Fitting a nanobody to a RelE/ParE family toxin

How can a nanobody hold a surface that is both greasy and charged? On this target, a type II toxin-antitoxin system RelE/ParE family toxin from Bacteroidota, the largely helical site mixes leucines and aromatic rings with carboxylates. A binder must cover the former without stranding the latter away from water. The structures and effects described here come from a computational model and are plausible predictions that no experiment has checked.

The target sequence: MKSGFNIIWSDEAKNNLLCIIDYFETNWNEKGLRNFFEKFEKTLQLISQNPQIFRLTNKRKNVRKCVFSKQTSIYYKFENNKVYLITLFDNRQNPKRLKILKVK

The starting nanobody: QVQLQESGGGLVQAGGSLRLSCAASGRTFSVRNMAWFRQTPGKEREFVAAIGRRFGLKLYADSVKGRLTISRGNAKNTVSLQMNVLKPDDTAVYYCAATAHDDGDWYVYWGQGTQVTVSS

Modelled complex:
Amino acid sequence: MKSGFNIIWSDEAKNNLLCIIDYFETNWNEKGLRNFFEKFEKTLQLISQNPQIFRLTNKRKNVRKCVFSKQTSIYYKFENNKVYLITLFDNRQNPKRLKILKVK
Amino acid sequence: QVQLQESGGGLVQAGGSLRLSCAASGRTFSVRNMAWFRQTPGKEREFVAAIGRRFGLKLYADSVKGRLTISRGNAKNTVSLQMNVLKPDDTAVYYCAATAHDDGDWYVYWGQGTQVTVSS
């Protein structure tokens, strides 16, 4: 039996992760970045093993929200033994600071 | 603006090792963080590892932790992925990614990918 659901990253979620790293580095916050990484890995493992553990959102069908920290939430859905990471959202930031520019 | 070129992919036996490299060119002064993602046919890209520019902090996907090591060259324009104890599940196209801040805008650049095939 597999240990959990496969994690699938949307383009938005991939770019969100990279922007979050840049946020911590721009603010000279190495400890914050390290703590973010450790907790993020644990949270993804939890979601992979039990994707129904966090509540459905009010706004989008089948989308669940993990309040990762006071500042950051993970939005995802799951089906067919896969977890789809939709967005990593940072509540402290103006949403436009985490905007994703087109890939070249 | 910024171009990324991966290299080092190939065919390797399970349990073996391989080293991927990614070189940034163009306006490399604007490059900040670098990362590796991978993609199996018919699936979306998944996160593998990332390394920051300033502190050199590393993040790994749980599935590769302890087996893969990301590192960054002295000039910070290159990133490598040392892959040890490879498994068939590691078979994928590996993509390099970088963030950059240039001309007041934020960009995410992707390379073309390099194929890694792990035979049992």

Numbering runs sequentially along each chain rather than following an antibody scheme. Substitutions always belong to the nanobody, and the residues they touch belong to the toxin.

At the start, the nanobody's CDR2 lay along the toxin from Leu17 to Glu41, CDR1 and CDR3 met around the toxin's Asp22, and the framework covered its Trp9 and Lys14. Each variant was built on, and compared with, the best design so far, called the working design.

The first variant was Gly52Ala + Trp106Phe + Val108Tyr. Gly52 in CDR2 had grazed Ile21 and Glu25, while in CDR3 Trp106 had rested on Asp22 and Val108 on Leu18. Predicted binding was stronger, and this became the working design. Ala52 settled against Glu25, Phe106 touched Asp22 and Arg97, and Tyr108 spanned Asn15 and Leu18. The framework's Arg45 also gained a backbone hydrogen bond with the toxin's Trp9. A closer fit may explain the gain, though no single substitution could be credited.

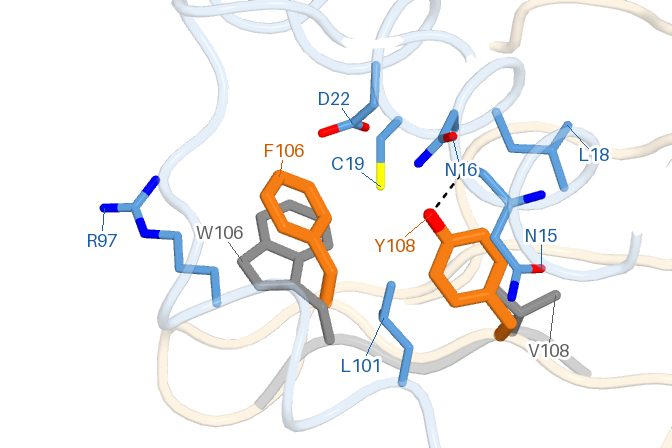
Val108Tyr and Trp106Phe near the toxin's Asn15, Leu18, Asp22 and Arg97, with old side chains gray, new ones orange and target residues blue. Dashes in these pictures mark polar contacts in a single prediction; the text follows the consensus of the predictions, so the two can differ.

Phe55His + Leu57Gly + Leu59Ser altered CDR2. Phe55 had covered Glu25, Trp28, Asn29 and Glu30; Leu57 had touched Leu33, Arg34 and Phe37; and Leu59 had met Leu17, Phe37 and Phe40. The variant was expected to be a far weaker binder. The model could not place it reliably, probably because so much nonpolar surface disappeared at once.

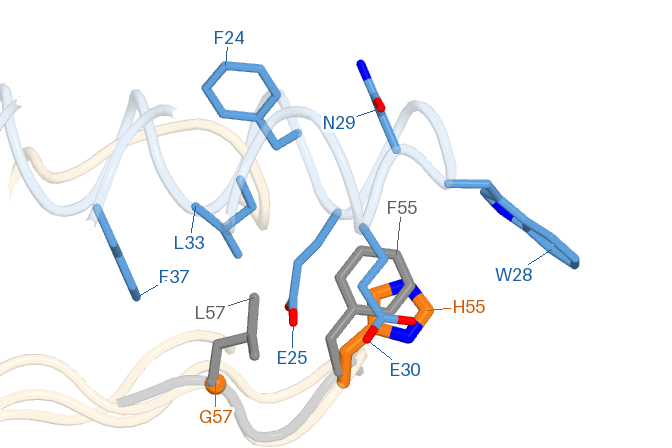
Phe55His and Leu57Gly beside the toxin's Glu25, Trp28, Leu33 and Phe37.

Next came Asn33Ile + Leu59Val + Phe106Ile. Asn33 in CDR1 had leaned on Ile21, Leu59 on the patch around Phe37, and Phe106 on Asp22 and Arg97. The set was predicted to be strongly deleterious, with no dependable binding arrangement. Each new side chain branches close to the backbone and may have fitted poorly, but the culprit was not isolated.

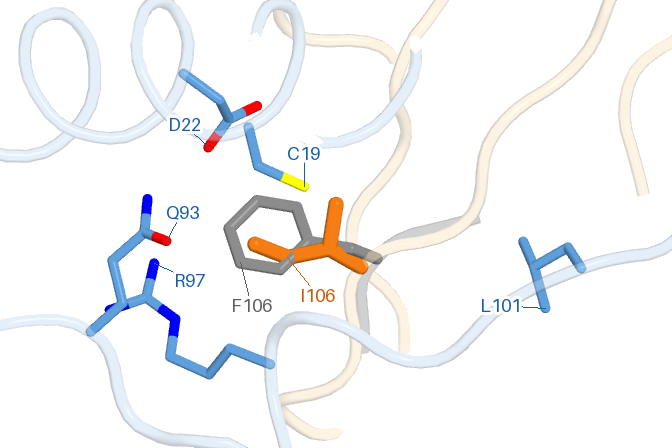
Phe106Ile near the toxin's Cys19, Asp22 and Arg97.

Ala52Tyr + Leu57Phe + Thr99Phe put rings where Ala52 had touched Glu25, Leu57 had touched Leu33, Arg34 and Phe37, and Thr99 in CDR3 had touched Leu18. By the model, this variant was much less likely to bind. Its position became uncertain, perhaps because the added bulk held the surfaces apart.

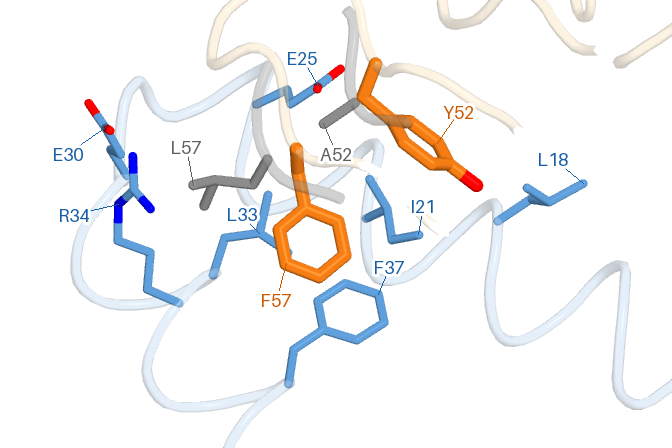
Leu57Phe and Ala52Tyr with the toxin's Ile21, Glu25, Leu33 and Phe37.

In Phe55Leu + His101Arg + Tyr108Val, the outgoing Phe55 had covered Glu25 and Trp28 through Glu30, His101 in CDR3 had hydrogen-bonded to Asp22, and Tyr108 had spanned Asn15 and Leu18. The combination was expected to enhance affinity greatly and became the working design. Leu55 kept the backbone hydrogen bond to Glu25 and reached Leu33, while Arg101 only brushed Asp22 and Thr26. The restored Val108 formed backbone hydrogen bonds with the toxin's Lys99 and Leu101, and the nanobody's Asp105 paired with Arg97. Either the new leucine pairing or these CDR3 contacts could have contributed.

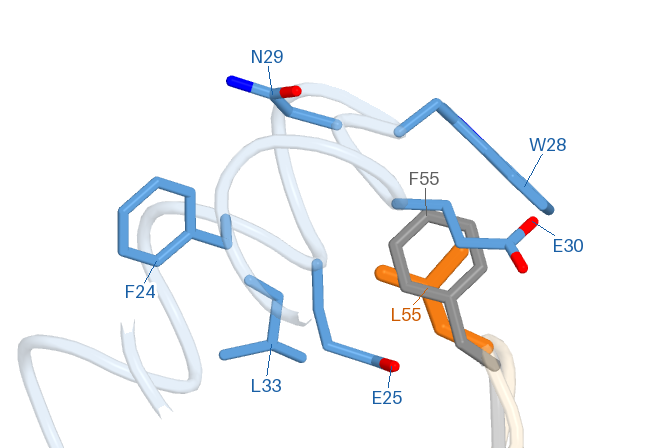
Phe55Leu among the toxin's Glu25, Trp28, Glu30 and Leu33.

Ala52Phe + Leu55Val + Leu59Tyr returned to CDR2. Ala52 had sat against Glu25, Leu55 against Glu25, Glu30 and Leu33, and Leu59 against Leu17, Phe37, Phe40 and Glu41. Predicted binding was much weaker, and no trustworthy complex emerged. Crowding by the rings was a plausible cause, as was valine's shorter reach.

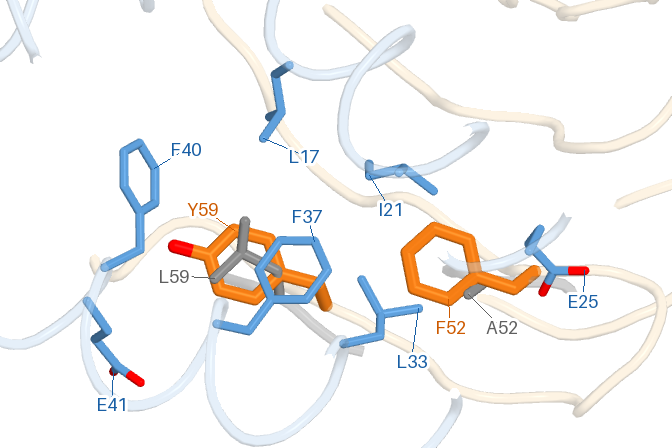
Leu59Tyr and Ala52Phe near the toxin's Leu17, Glu25, Phe37 and Phe40.

Tyr107Arg replaced a CDR3 ring that had rested on the toxin's Lys99 and Leu101. It was predicted to be beneficial and was carried forward. Arg107 made no lasting contact with the toxin. The nanobody's Val108 returned to Leu18 and lost its bond to Lys99, and Asp105 lost its salt bridge with Arg97. These contacts did not readily explain the gain.

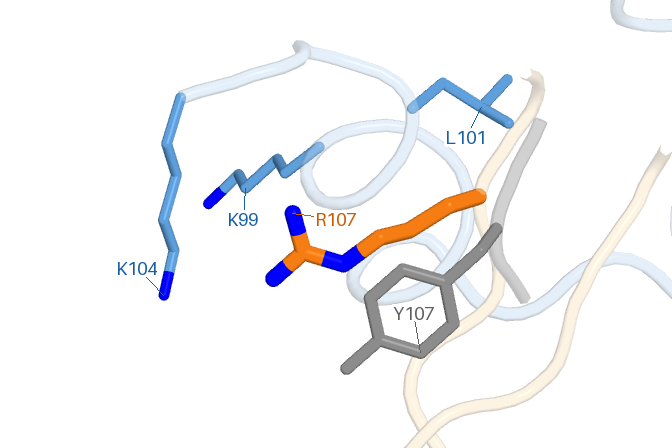
Tyr107Arg near the toxin's Lys99, Leu101 and Lys104.

Arg32Tyr + Asn33Asp + Thr99Asn followed. Arg32 in CDR1 had formed a salt bridge with Asp22 and a hydrogen bond with Thr26, Asn33 had touched Ile21, and Thr99 had touched Leu18. The variant was expected to be a stronger binder and became the working design. Tyr32 had no stable partner, but the nanobody's Arg53 took over the bonds to Asp22 and Thr26, and Asn99 hydrogen-bonded to the backbone of Leu18. Asp33 stayed on Ile21, close to the like charges of Asp22 and Glu25. The new polar bonds may have outweighed that repulsion.

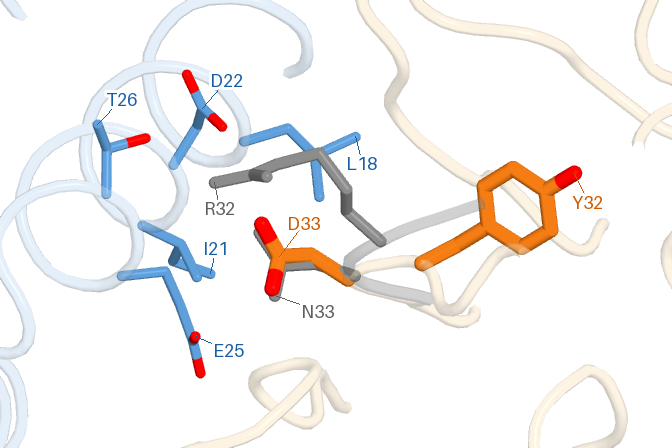
Asn33Asp and Arg32Tyr facing the toxin's Ile21, Asp22, Glu25 and Thr26.

Leu55Ile changed the branching of a residue that had touched Glu25, Glu30 and Leu33. It was predicted to be neutral, and the working design kept leucine. Isoleucine preserved those contacts and the backbone hydrogen bond to Glu25, suggesting that either shape could fill this space.

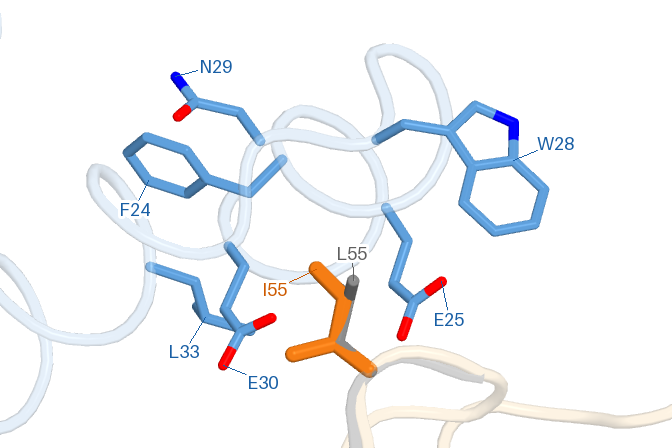
Leu55Ile among the toxin's Glu25, Glu30 and Leu33.

Then came Ala52His + Leu57Met + Arg101Tyr. Ala52 had touched Glu25, Leu57 had lain on Leu33, Arg34 and Phe37, and Arg101 had by now formed a salt bridge with Asp22. These changes were expected to reduce affinity sharply. The model found no convincing placement, possibly reflecting crowding at 52, the lost charge pair, or both.

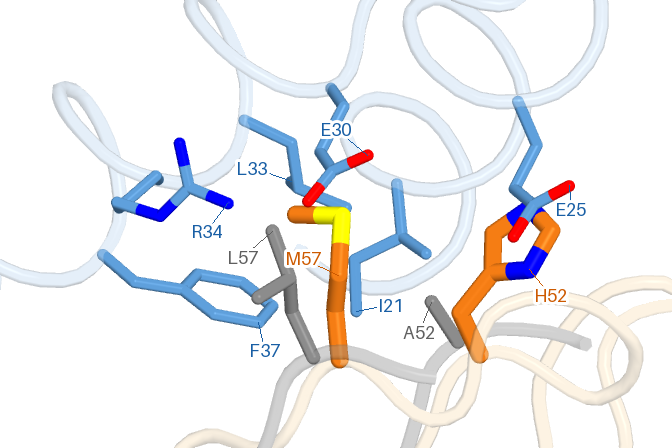
Leu57Met and Ala52His near the toxin's Ile21, Glu25, Leu33 and Phe37.

Arg54Lys + Leu57Ile + Val108Ala made chemically conservative changes. Arg54 in CDR2 had held Glu25 by hydrogen bonds and a salt bridge while leaning on Trp28; Leu57 had touched Leu33, Arg34 and Phe37; and Val108 had covered Asn15 and Leu18. Predicted binding was far weaker. Lys54 kept the hydrogen bonds but lost the salt bridge, Ile57 added Glu30 to its contacts, and Ala108 scarcely reached its partners. The nanobody's Leu59 also slipped off Leu17 and Phe40, so several small losses may have added up.

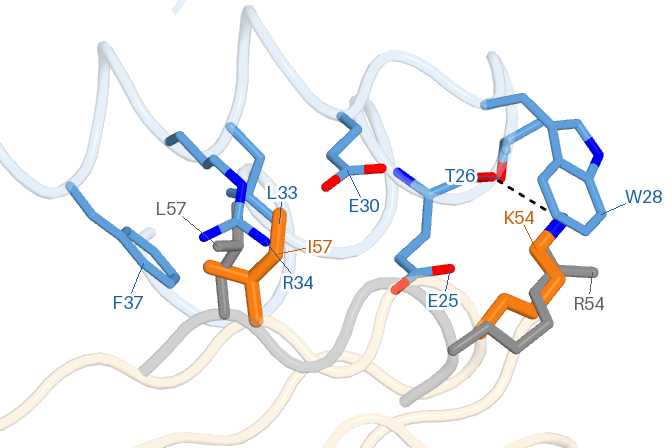
Leu57Ile and Arg54Lys beside the toxin's Glu25, Trp28, Leu33 and Phe37.

With Asp33Gln + Lys58Arg + Leu59Val, the residues replaced were Asp33 on Ile21, Lys58 at the edge of Phe37, and Leu59 on Leu17, Phe37, Phe40 and Glu41. The model made this variant much less likely to bind and left its position unresolved. Relieving the repulsion at 33 was evidently not enough; shortening Leu59 was one possible cause.

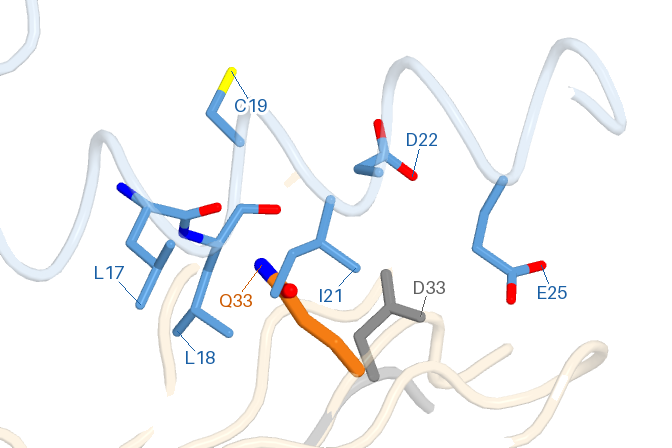
Asp33Gln near the toxin's Ile21, Asp22 and Glu25.

Ala52Leu, on its own, enlarged the methyl group that had rested on Glu25. It was predicted to be highly deleterious, and the complex could no longer be modelled with confidence. The likeliest reading was a lack of room, consistent with the earlier variants carrying rings here.

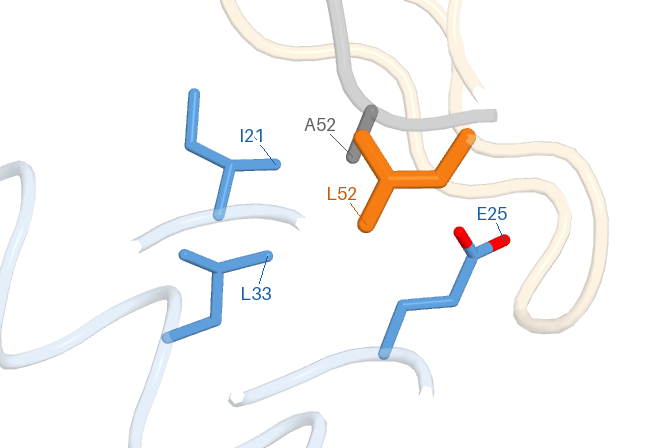
Ala52Leu beside the toxin's Ile21, Glu25 and Leu33.

Leu59Gly removed the side chain that had lain across Leu17, Phe37, Phe40 and Glu41. This variant was expected to be a weaker binder. The nanobody stayed docked, and its Tyr60 gained a backbone hydrogen bond to Glu41, but Gly59 only skimmed Phe37 and Glu41. Leaving the hydrophobic patch uncovered probably accounted for the loss.

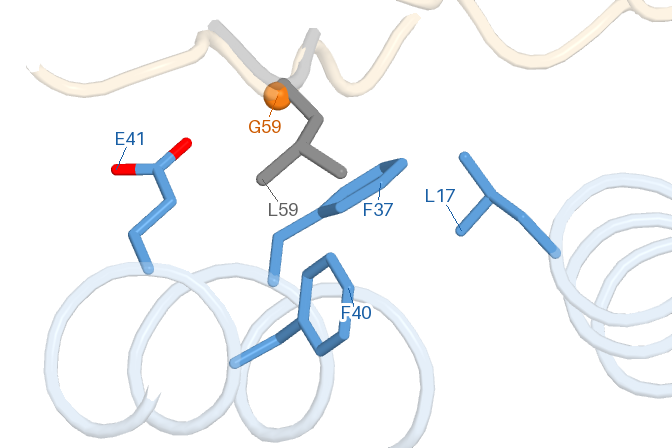
Leu59Gly opposite the toxin's Leu17, Phe37, Phe40 and Glu41.

Asn99Ser + Phe106Pro + Val108Pro reworked CDR3. Asn99 had bonded to the backbone of Leu18, Phe106 had covered Leu18, Cys19 and Asp22, and Val108 had touched Asn15 and Leu18. The set was expected to reduce affinity substantially. Ser99 touched Leu18 without the hydrogen bond, Pro106 just brushed Asn15, and Pro108 retained only Asn15. The framework's Arg45 lost its bonds to Trp9 and Asp11 too, suggesting that the prolines reshaped the loop and disturbed its surroundings.

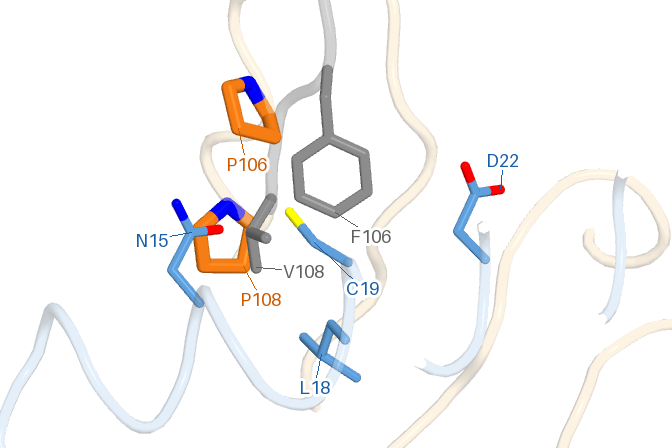
Phe106Pro and Val108Pro near the toxin's Asn15, Leu18, Cys19 and Asp22.

Ala52Asn + Arg54Tyr + Leu55Ile changed residues that had all touched Glu25, with Arg54 supplying a salt bridge. Predicted binding was much weaker, with no reliable docking. Since Leu55Ile alone had been neutral, suspicion fell on the larger residue at 52 and the missing charge at 54.

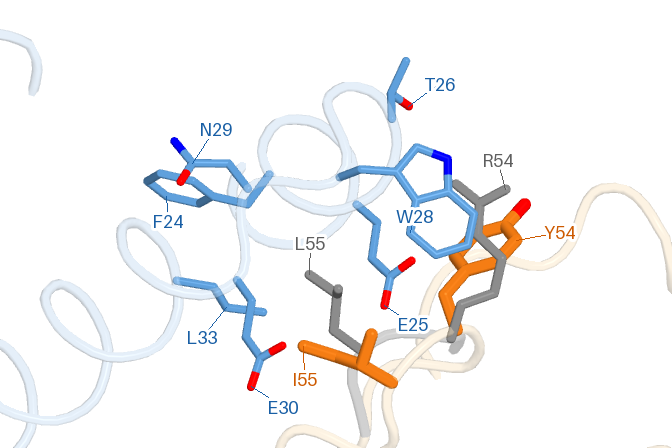
Leu55Ile and Arg54Tyr around the toxin's Glu25, Trp28 and Glu30.

Leu59Lys introduced a charge where leucine had met Leu17, Phe37, Phe40 and Glu41. By the model, the variant was far less likely to bind, and its placement was uncertain. Although Glu41 offered a possible partner, burying a charge among nonpolar residues probably cost more than the empty space left by glycine.

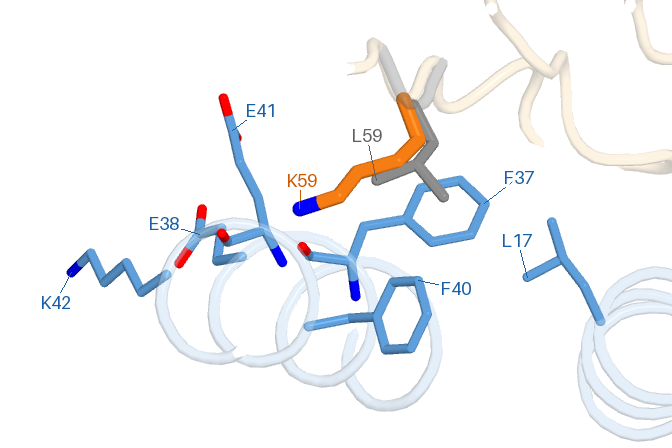
Leu59Lys near the toxin's Leu17, Phe37, Phe40 and Glu41.

Ala50Trp + Leu57Val + Leu59Met replaced a CDR2 alanine that had lightly touched Ile21, along with the leucines flanking the toxin's Phe37. The combination was predicted to be strongly deleterious, yielding no credible complex. Tryptophan may have been too large, though the leucine replacements could also have contributed.

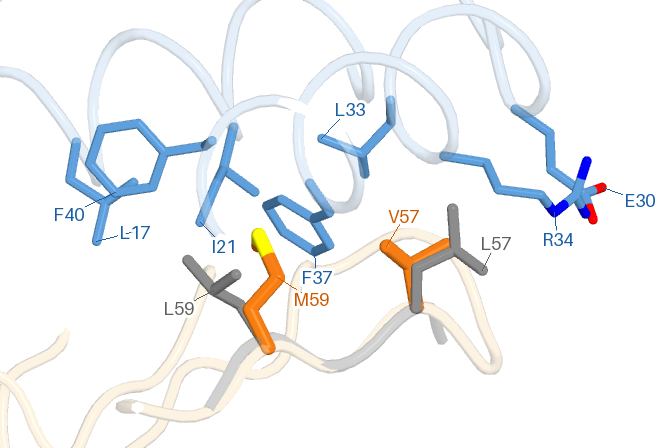
Leu59Met and Leu57Val beside the toxin's Leu17, Leu33, Phe37 and Phe40.

The best design overall carried Arg32Tyr + Asn33Asp + Gly52Ala + Phe55Leu + Thr99Asn + His101Arg + Trp106Phe + Tyr107Arg. Its interface was modelled with confidence, and it was expected to be a far stronger binder than the starting nanobody.

Its sequence: QVQLQESGGGLVQAGGSLRLSCAASGRTFSVYDMAWFRQTPGKEREFVAAIARRLGLKLYADSVKGRLTISRGNAKNTVSLQMNVLKPDDTAVYYCAANARDDGDFRVYWGQGTQVTVSS

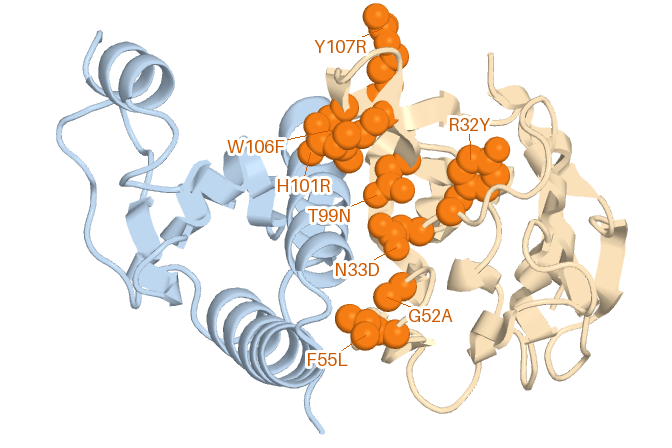
The final complex, with the toxin pale blue, the nanobody pale orange and side chains that differ from the start as orange spheres.

For this target, the predictions favored aliphatic CDR2 side chains over the toxin's Leu17, Leu33, Phe37 and Phe40: leucine or isoleucine at 55 and leucine at 57 and 59, with direct evidence strongest for 59. They favored a small residue, alanine, at 52. The toxin's Asp22 and Glu25 were met by arginines at 53, 54 and 101, and its Leu18 by the nanobody's Asn99, Phe106 and Val108, although these were never tested singly. The framework's Phe37, Arg45 and Phe47 completed the interface around the toxin's Trp9 and Lys14.

The clearest things to avoid, by the model, were bulk at 52 and either a charge or a gap at 59. Prolines at 106 and 108, and replacement of Arg54 or Leu57, appeared only in combinations with much weaker predicted binding, and so also warranted caution.